Fitting a nanobody to a metallo-beta-lactamase domain

This site poses a problem of mixed chemistry. Nonpolar side chains lie beside histidines and acidic loops, so a binder must cover greasy surface without stranding polar groups away from water. The target is a bacterial metallo-beta-lactamase domain-containing protein.

Target sequence: MNISAAITVTPILVADLLVEGEVMPVYVHVIDHPDARVLVDTGMTELHPAVVAAFDPLLYPLSRQDFDVAGIDIVVNTHLHADHCGGNHLFADRPIYVQRRELDDARSEDDYTIREWVNAPGLRYVPVDGELDLLPGVRLVPAPGHTPGTQVVVVETGGRPVVICGDAAVWFGELDEPRTEGQQRIRALDPEKVWLAHEHEPWRPGVGHTEDQGPAEPRDGQGWSTT

Starting nanobody: QVKLEESGGGLVQAGGSLRLSCAASGRTFSIIAVGWFRQTPGKERELVAAIQGKTGKLHYADSVKGRFTISRDNAKSTVYLQMNSLKPEDTAVYYCAAVTKIGLWDYWGPGTQVTVSS

Predicted starting complex, target first:
Amino acid sequence: MNISAAITVTPILVADLLVEGEVMPVYVHVIDHPDARVLVDTGMTELHPAVVAAFDPLLYPLSRQDFDVAGIDIVVNTHLHADHCGGNHLFADRPIYVQRRELDDARSEDDYTIREWVNAPGLRYVPVDGELDLLPGVRLVPAPGHTPGTQVVVVETGGRPVVICGDAAVWFGELDEPRTEGQQRIRALDPEKVWLAHEHEPWRPGVGHTEDQGPAEPRDGQGWSTT
Amino acid sequence: QVKLEESGGGLVQAGGSLRLSCAASGRTFSIIAVGWFRQTPGKERELVAAIQGKTGKLHYADSVKGRFTISRDNAKSTVYLQMNSLKPEDTAVYYCAAVTKIGLWDYWGPGTQVTVSS
Repeated sequence: MNISAAITVTPILVADLLVEGEVMPVYVHVIDHPDARVLVDTGMTELHPAVVAAFDPLLYPLSRQDFDVAGIDIVVNTHLHADHCGGNHLFADRPIYVQRRELDDARSEDDYTIREWVNAPGLRYVPVDGELDLLPGVRLVPAPGHTPGTQVVVVETGGRPVVICGDAAVWFGELDEPRTEGQQRIRALDPEKVWLAHEHEPWRPGVGHTEDQGPAEPRDGQGWSTT
Repeated sequence: QVKLEESGGGLVQAGGSLRLSCAASGRTFSIIAVGWFRQTPGKERELVAAIQGKTGKLHYADSVKGRFTISRDNAKSTVYLQMNSLKPEDTAVYYCAAVTKIGLWDYWGPGTQVTVSS
């Protein structure tokens, strides 16, 4: 078995958000690699008033699950919105890989995220400039769109890759009909499947979700304006 | 894609009232939540009040509960903040903000000054 075939990805539910009256999950992902265990995004461990007002979340923090925090060797942030970095403080003695642009934006823009979570004491960010070969068969790839500094994780399997995209796509329809540069890059990889942070199941090419595509489009009557 | 514009700020005596308005334009059908934040010099913006788009669910900061009321007029795409029993510590720039996608508050108005004199 080659090293790429031994790599596995496991989703972990870390929150439920209330979005337009519907429950939307938040997943982080563990990569088990022969050389290291990698955690992709960290969820949240506490409530913040701005997050509560927007999403009324129910949290399942990694620190309160049957999860081996000490067993994680490397952290990757796809981006630094609050629901992706709010558990970073649990990993202060581990390297945290994030695009330089994302870190700069999160630290310089007042309304970007929960700044004290990004700047928690003792965090060891490793700023990335562009693509990075993190481990044999695991790459970090810029995927701008959701934020300018969004990155995805590409896992080579010996065949078509598996992608962990964070919020580069928020729902399956954004991969069915890609619009952003990041979404287009993900599709160009011809992945076997894509793990999204906000879907229970991976996206797969050719399977499509021919049912109602995401909660926002067919239900335009949600929010202020209706069709 | 969404534009927010506040109005109604000004100078008022302690114990007085003001009503702030936030007019939304552009792709307003995409708004998940609208809220009011305030900021004093040297401090982070803090949530004051919010209303969720579909459900109408309300949130208030503890410091304003019972004194401030958020409401909306969907026909005008406008959100209001009625501020009663104002105190000098309510003095701040008040910002309207919106959530339009999964992330955090991604659209902001330019802000309106509220000054409460003792």

All structures and changes in binding here come from prediction, not experiment. Numbering is sequential along each chain, not by an antibody scheme. Each variant changes the binder and is compared with the working design, the best so far.

The first variant combines K54L in CDR2 with I102H in CDR3. The lysine rests against target E20 and Q222, while the isoleucine meets target V19, M24 and H198 and hydrogen-bonds through its backbone to H146. The pair is predicted to destabilize the complex severely. No reliable pose emerges, so neither replacement can be singled out.

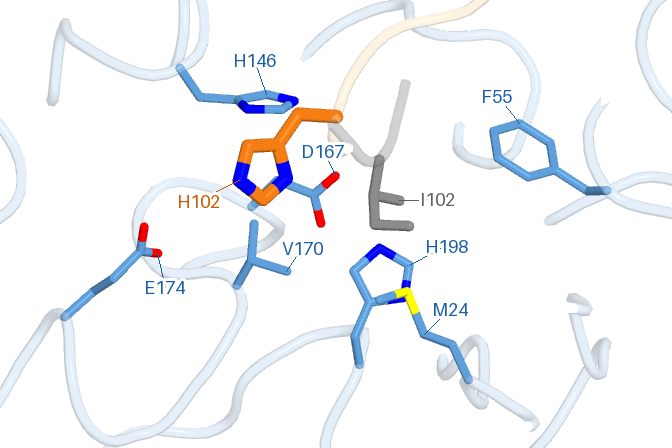
I102H near target M24, H146 and H198, with the old side chain gray, the new one orange and target residues blue. Dashes in these pictures mark polar contacts in a single prediction; the discussion ignores those that don't recur across predictions.

Next come F29S in CDR1 and Q52R in CDR2. The phenylalanine contacts target S225, and the glutamine grazes target L18 and A53 through D56. This variant greatly underperforms in silico. Arginine hydrogen-bonds to the target backbone at L18 and A54, but serine only brushes P218. Lost nonpolar bulk may outweigh the new bonds.

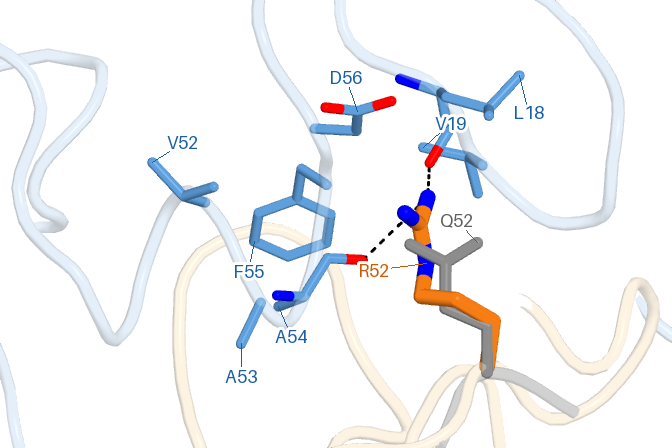
Q52R beside target L18, A54 and F55.

F29L changes the same phenylalanine, accompanied by G53S at a CDR2 glycine that skims target W224. The pair is predicted to boost binding and enters the working design. Leucine lies against P218, R219, Q222 and S225 in the target's C-terminal tail, with a backbone hydrogen bond to G223, and binder R45 gains a salt bridge to target D111. Serine adds little contact, so leucine's fit is the likelier cause, though it is not isolated.

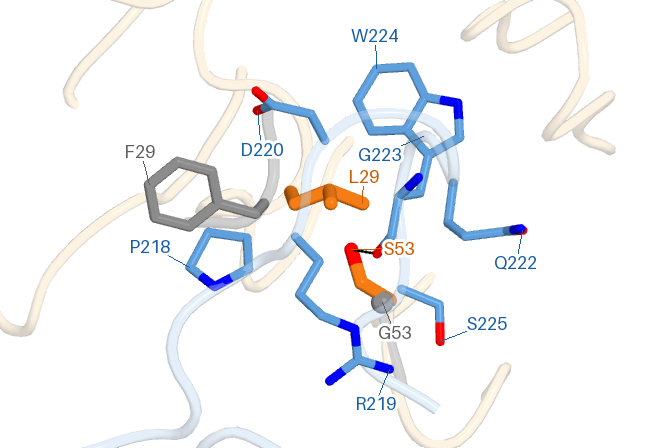
F29L and G53S with target P218, R219 and Q222 through S225.

I32V and V34P alter CDR1 residues that touch target E20 and W224, respectively. Together they are predicted to diminish binding sharply. The binder cannot be placed with confidence. Proline, which lacks a backbone NH, may distort the strand that supports target W224.

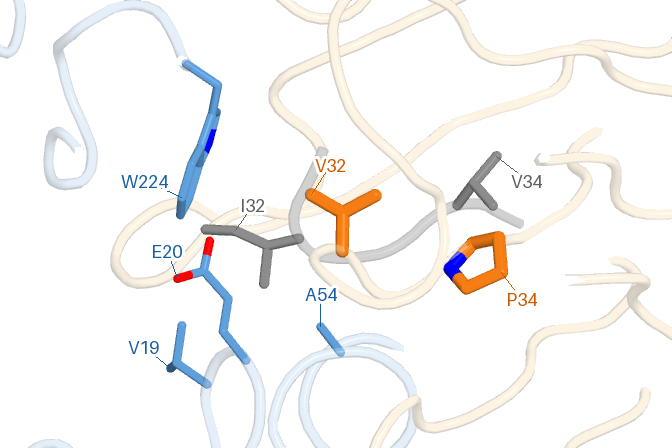
I32V and V34P with target V19, E20 and W224.

L104I reshapes a CDR3 leucine that scarcely reaches target D111 and Y112. Predicted binding is essentially unchanged, and leucine stays. Isoleucine meets target H81 and Y112, but binder W105 loses contact with target A53, perhaps an even trade.

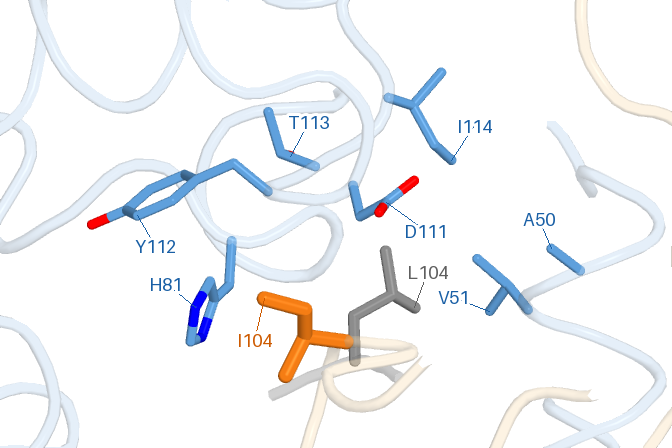
L104I among target H81, D111 and Y112.

L29D replaces the leucine lying along the target's tail, and G103S a CDR3 glycine in faint contact with target F55 and H81. The variant underperforms in silico. Serine settles against target H81, while aspartate touches only G221. A carboxylate probably substitutes poorly for leucine's nonpolar surface, although serine may share the cost.

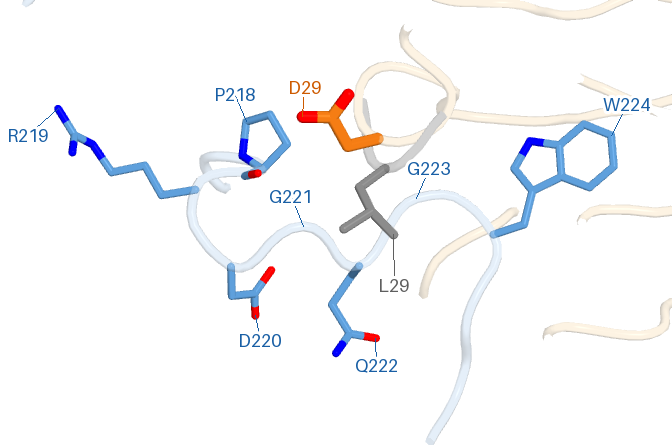
L29D beside target P218 through W224.

In CDR2, S53D and K54I change a serine grazing target W224 and S225 and a lysine against target E20. They are predicted to destabilize the complex. Aspartate hydrogen-bonds to the S225 backbone, and isoleucine still reaches E20. Adding negative charge while removing positive charge plausibly suits this acidic neighborhood poorly.

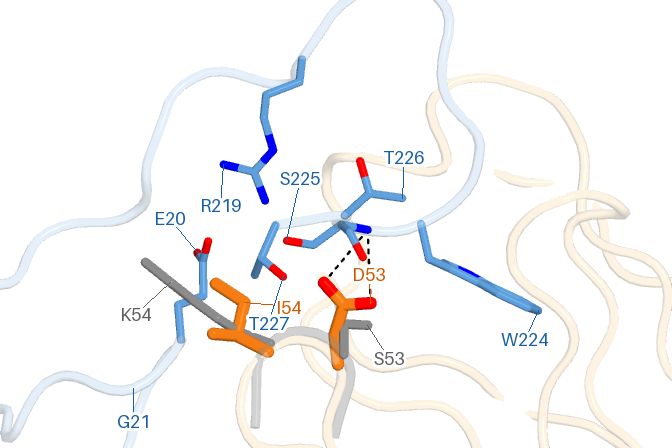
S53D and K54I near target E20, W224 and S225.

L29A shortens the leucine on the target's tail, while K57R exchanges a CDR2 lysine salt-bridged to target D56. The combination is predicted to diminish binding. Arginine preserves the bridge, but alanine merely skims target T226, and binder I31 loses target W224. The loss of CDR1 packing is the more likely explanation.

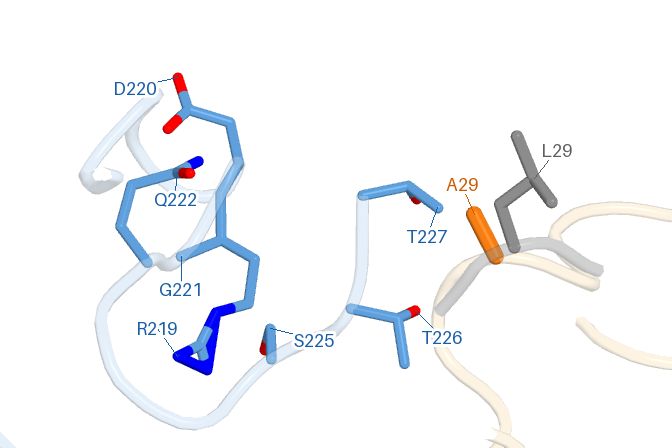
L29A with target R219, Q222, S225 and T226.

K54Y and I102V revisit the lysine beside target E20 and the isoleucine now against target V19, M24 and F55. This variant underperforms in silico. Tyrosine keeps E20 and adds target G21, P218, R219 and Q222, whereas valine loses F55. The wider contact apparently cannot repay the lost charge, the smaller nonpolar side chain, or both.

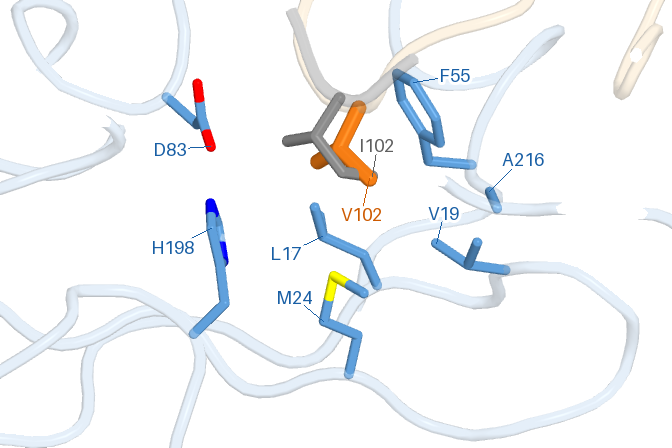
I102V among target V19, M24 and F55.

L104W puts an indole in place of the leucine that lightly touches target D111 and Y112. It is predicted to stabilize the complex and is carried forward. Tryptophan spans target A50, H81, A82, Y112, T113 and I114. This replacement stands alone, so the gain is its own. The broad ring probably fills a hollow that neither leucine nor isoleucine can.

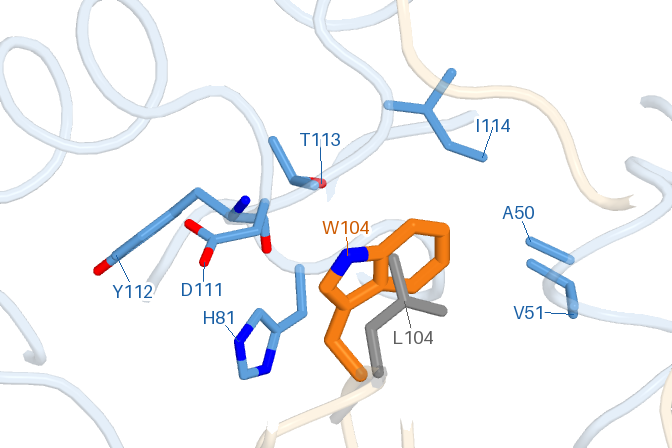
L104W among target A50, H81, Y112 and I114.

T28K changes a CDR1 threonine with no lasting target contact, and S53G restores glycine where serine grazes target W224. The variant outperforms the working design in silico and takes its place. Lysine lies along target G221 through G223, with a backbone-to-backbone hydrogen bond to G221. Glycine skims target S225 and T226, and binder W104 gains target V51. Either a closer hold on the tail or glycine's flexibility could be responsible.

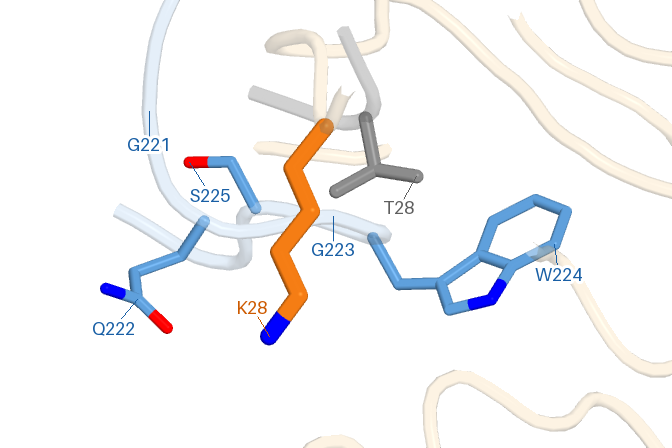
T28K beside target G221, Q222 and G223.

G103S now appears alone, at the glycine that brushes target F55, H81 and H146. It is predicted to diminish binding greatly. Serine makes the same faint contacts, but neighboring binder W104 loses target H81 while gaining a hydrogen bond to the D111 backbone. Glycine may permit a loop shape that serine disfavors, consistent with the earlier variant containing G103S.

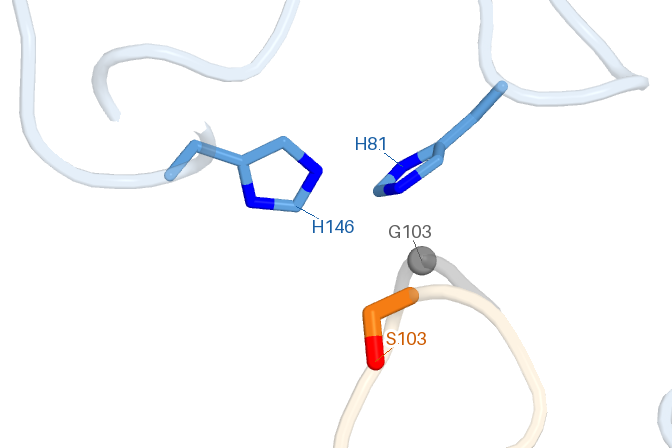
G103S near target H81 and H146.

K28R and I31L alter the lysine along target G221 through G223 and a CDR1 isoleucine against target W224. They are predicted to destabilize the complex strongly. The pose shifts, leaving arginine without a steady partner and leucine just reaching target E20 and G21. Binder A24 and L29 also lose contacts with the tail. Even conservative replacements can apparently unseat this loop.

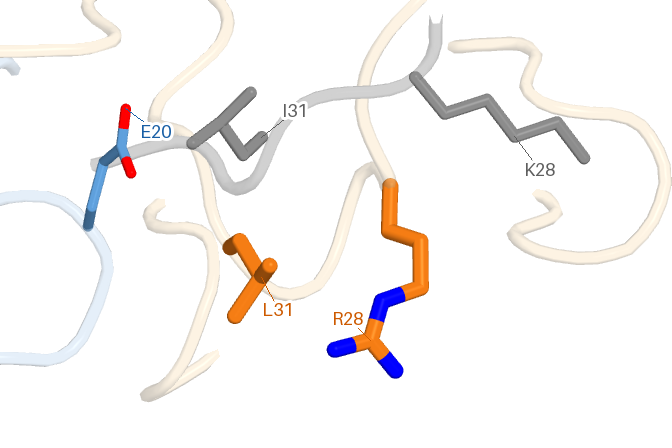
K28R and I31L near target E20, with the old binder laid onto the new pose.

G53A and T100Y enlarge the glycine skimming target S225 and T226 and a CDR3 threonine grazing target A216 through P218. The variant underperforms by a wide margin in silico. Alanine hardly meets S225, and tyrosine finds no stable partner. Binder S77 loses target W224 and binder I102 loses target V19, suggesting a wider disturbance that cannot be assigned to either replacement.

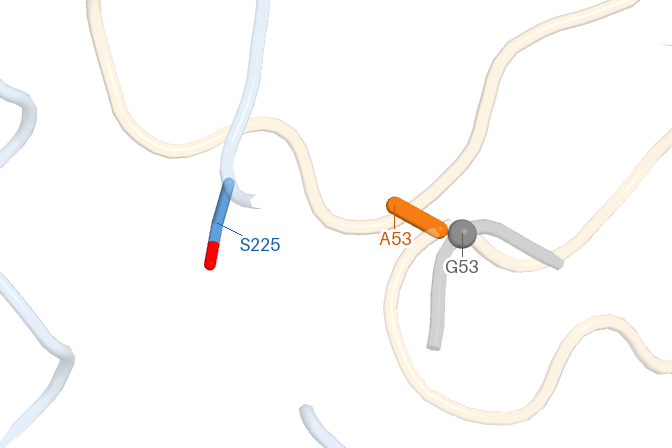
G53A beside target S225.

K28L replaces the lysine whose backbone bonds to target G221. Computed binding holds about level, and lysine is retained. Leucine only brushes target Q222 and G223, while binder A33 gains target A54. Neither the charge nor that hydrogen bond seems essential, a caution against crediting T28K alone for the earlier gain.

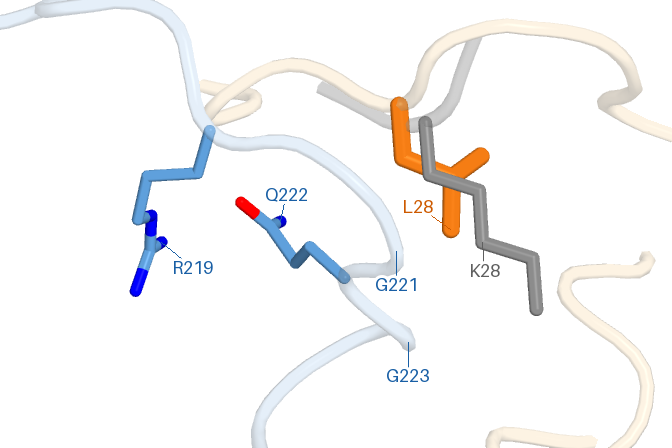
K28L near target G221, Q222 and G223.

W104E exchanges the tryptophan that spans target A50, V51, H81, A82 and Y112 through I114. It is predicted to diminish binding steeply. Glutamate hydrogen-bonds to H81 but gives up the other contacts, probably leaving the hollow underfilled and a charge partly shielded from water.

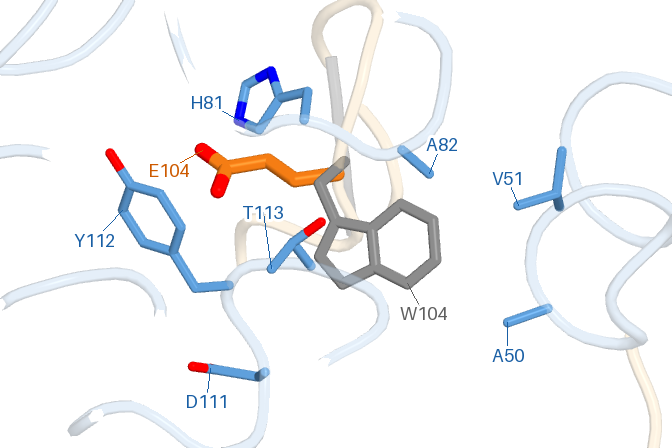
W104E among target A50, V51, H81 and Y112.

Q52Y and I102K replace a glutamine hydrogen-bonded to the target's A53 backbone and the isoleucine surrounded by target V19, M24, F55, V170 and H198. The pair is predicted to destabilize the complex severely. No dependable pose is available to explain this. Burying lysine in a mostly nonpolar pocket is a plausible cost, but tyrosine may contribute.

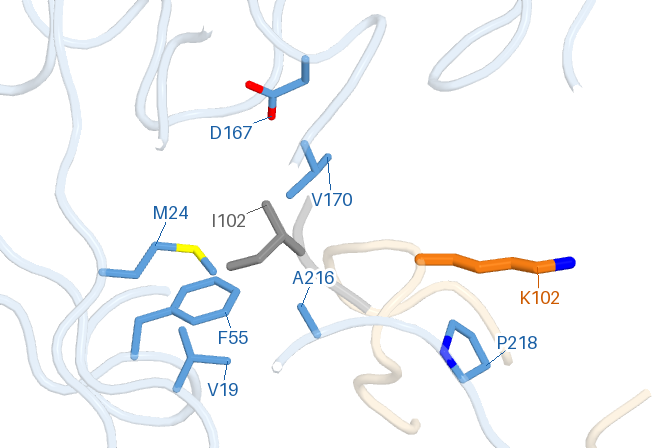
I102K near target V19, M24, F55 and V170, with the variant laid onto the earlier design's pose.

The best design overall carries T28K, F29L and L104W, with position 53 back at glycine. It far outperforms the starting nanobody in silico, and its interface is predicted with confidence.

Final sequence: QVKLEESGGGLVQAGGSLRLSCAASGRKLSIIAVGWFRQTPGKERELVAAIQGKTGKLHYADSVKGRFTISRDNAKSTVYLQMNSLKPEDTAVYYCAAVTKIGWWDYWGPGTQVTVSS

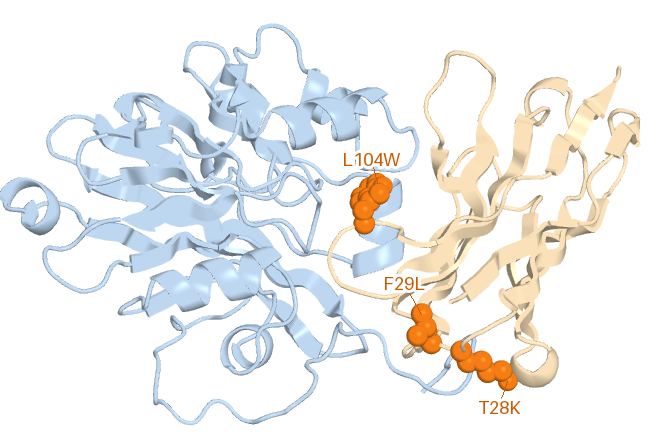
The final complex, with the target pale blue, the binder pale orange and side chains that differ from the start as orange spheres.

The predictions favor a binder whose CDR3 fills the target's nonpolar hollows. The clearest preferences are for a large aromatic side chain, tryptophan, at 104 and for glycine at 103. Isoleucine appears to suit 102, against target V19, M24 and F55, although it is never changed alone. Along the target's tail, the favored designs have leucine at 29 and surround target W224 with binder I31, V34 and framework residues. Position 28 accepts lysine or leucine.

Around this core, the favored designs keep binder K54 near target E20, a salt bridge from binder K57 to target D56, and binder W105 against target A53 and A54. The predictions argue against glutamate at 104 and serine at 103. With less certainty, because the replacements come in pairs, they also disfavor small or acidic residues at 29, smaller or polar ones at 102, proline at 34 and loss of the positive charge at 54. An added hydrogen bond is generally not predicted to make up for lost nonpolar packing at this site.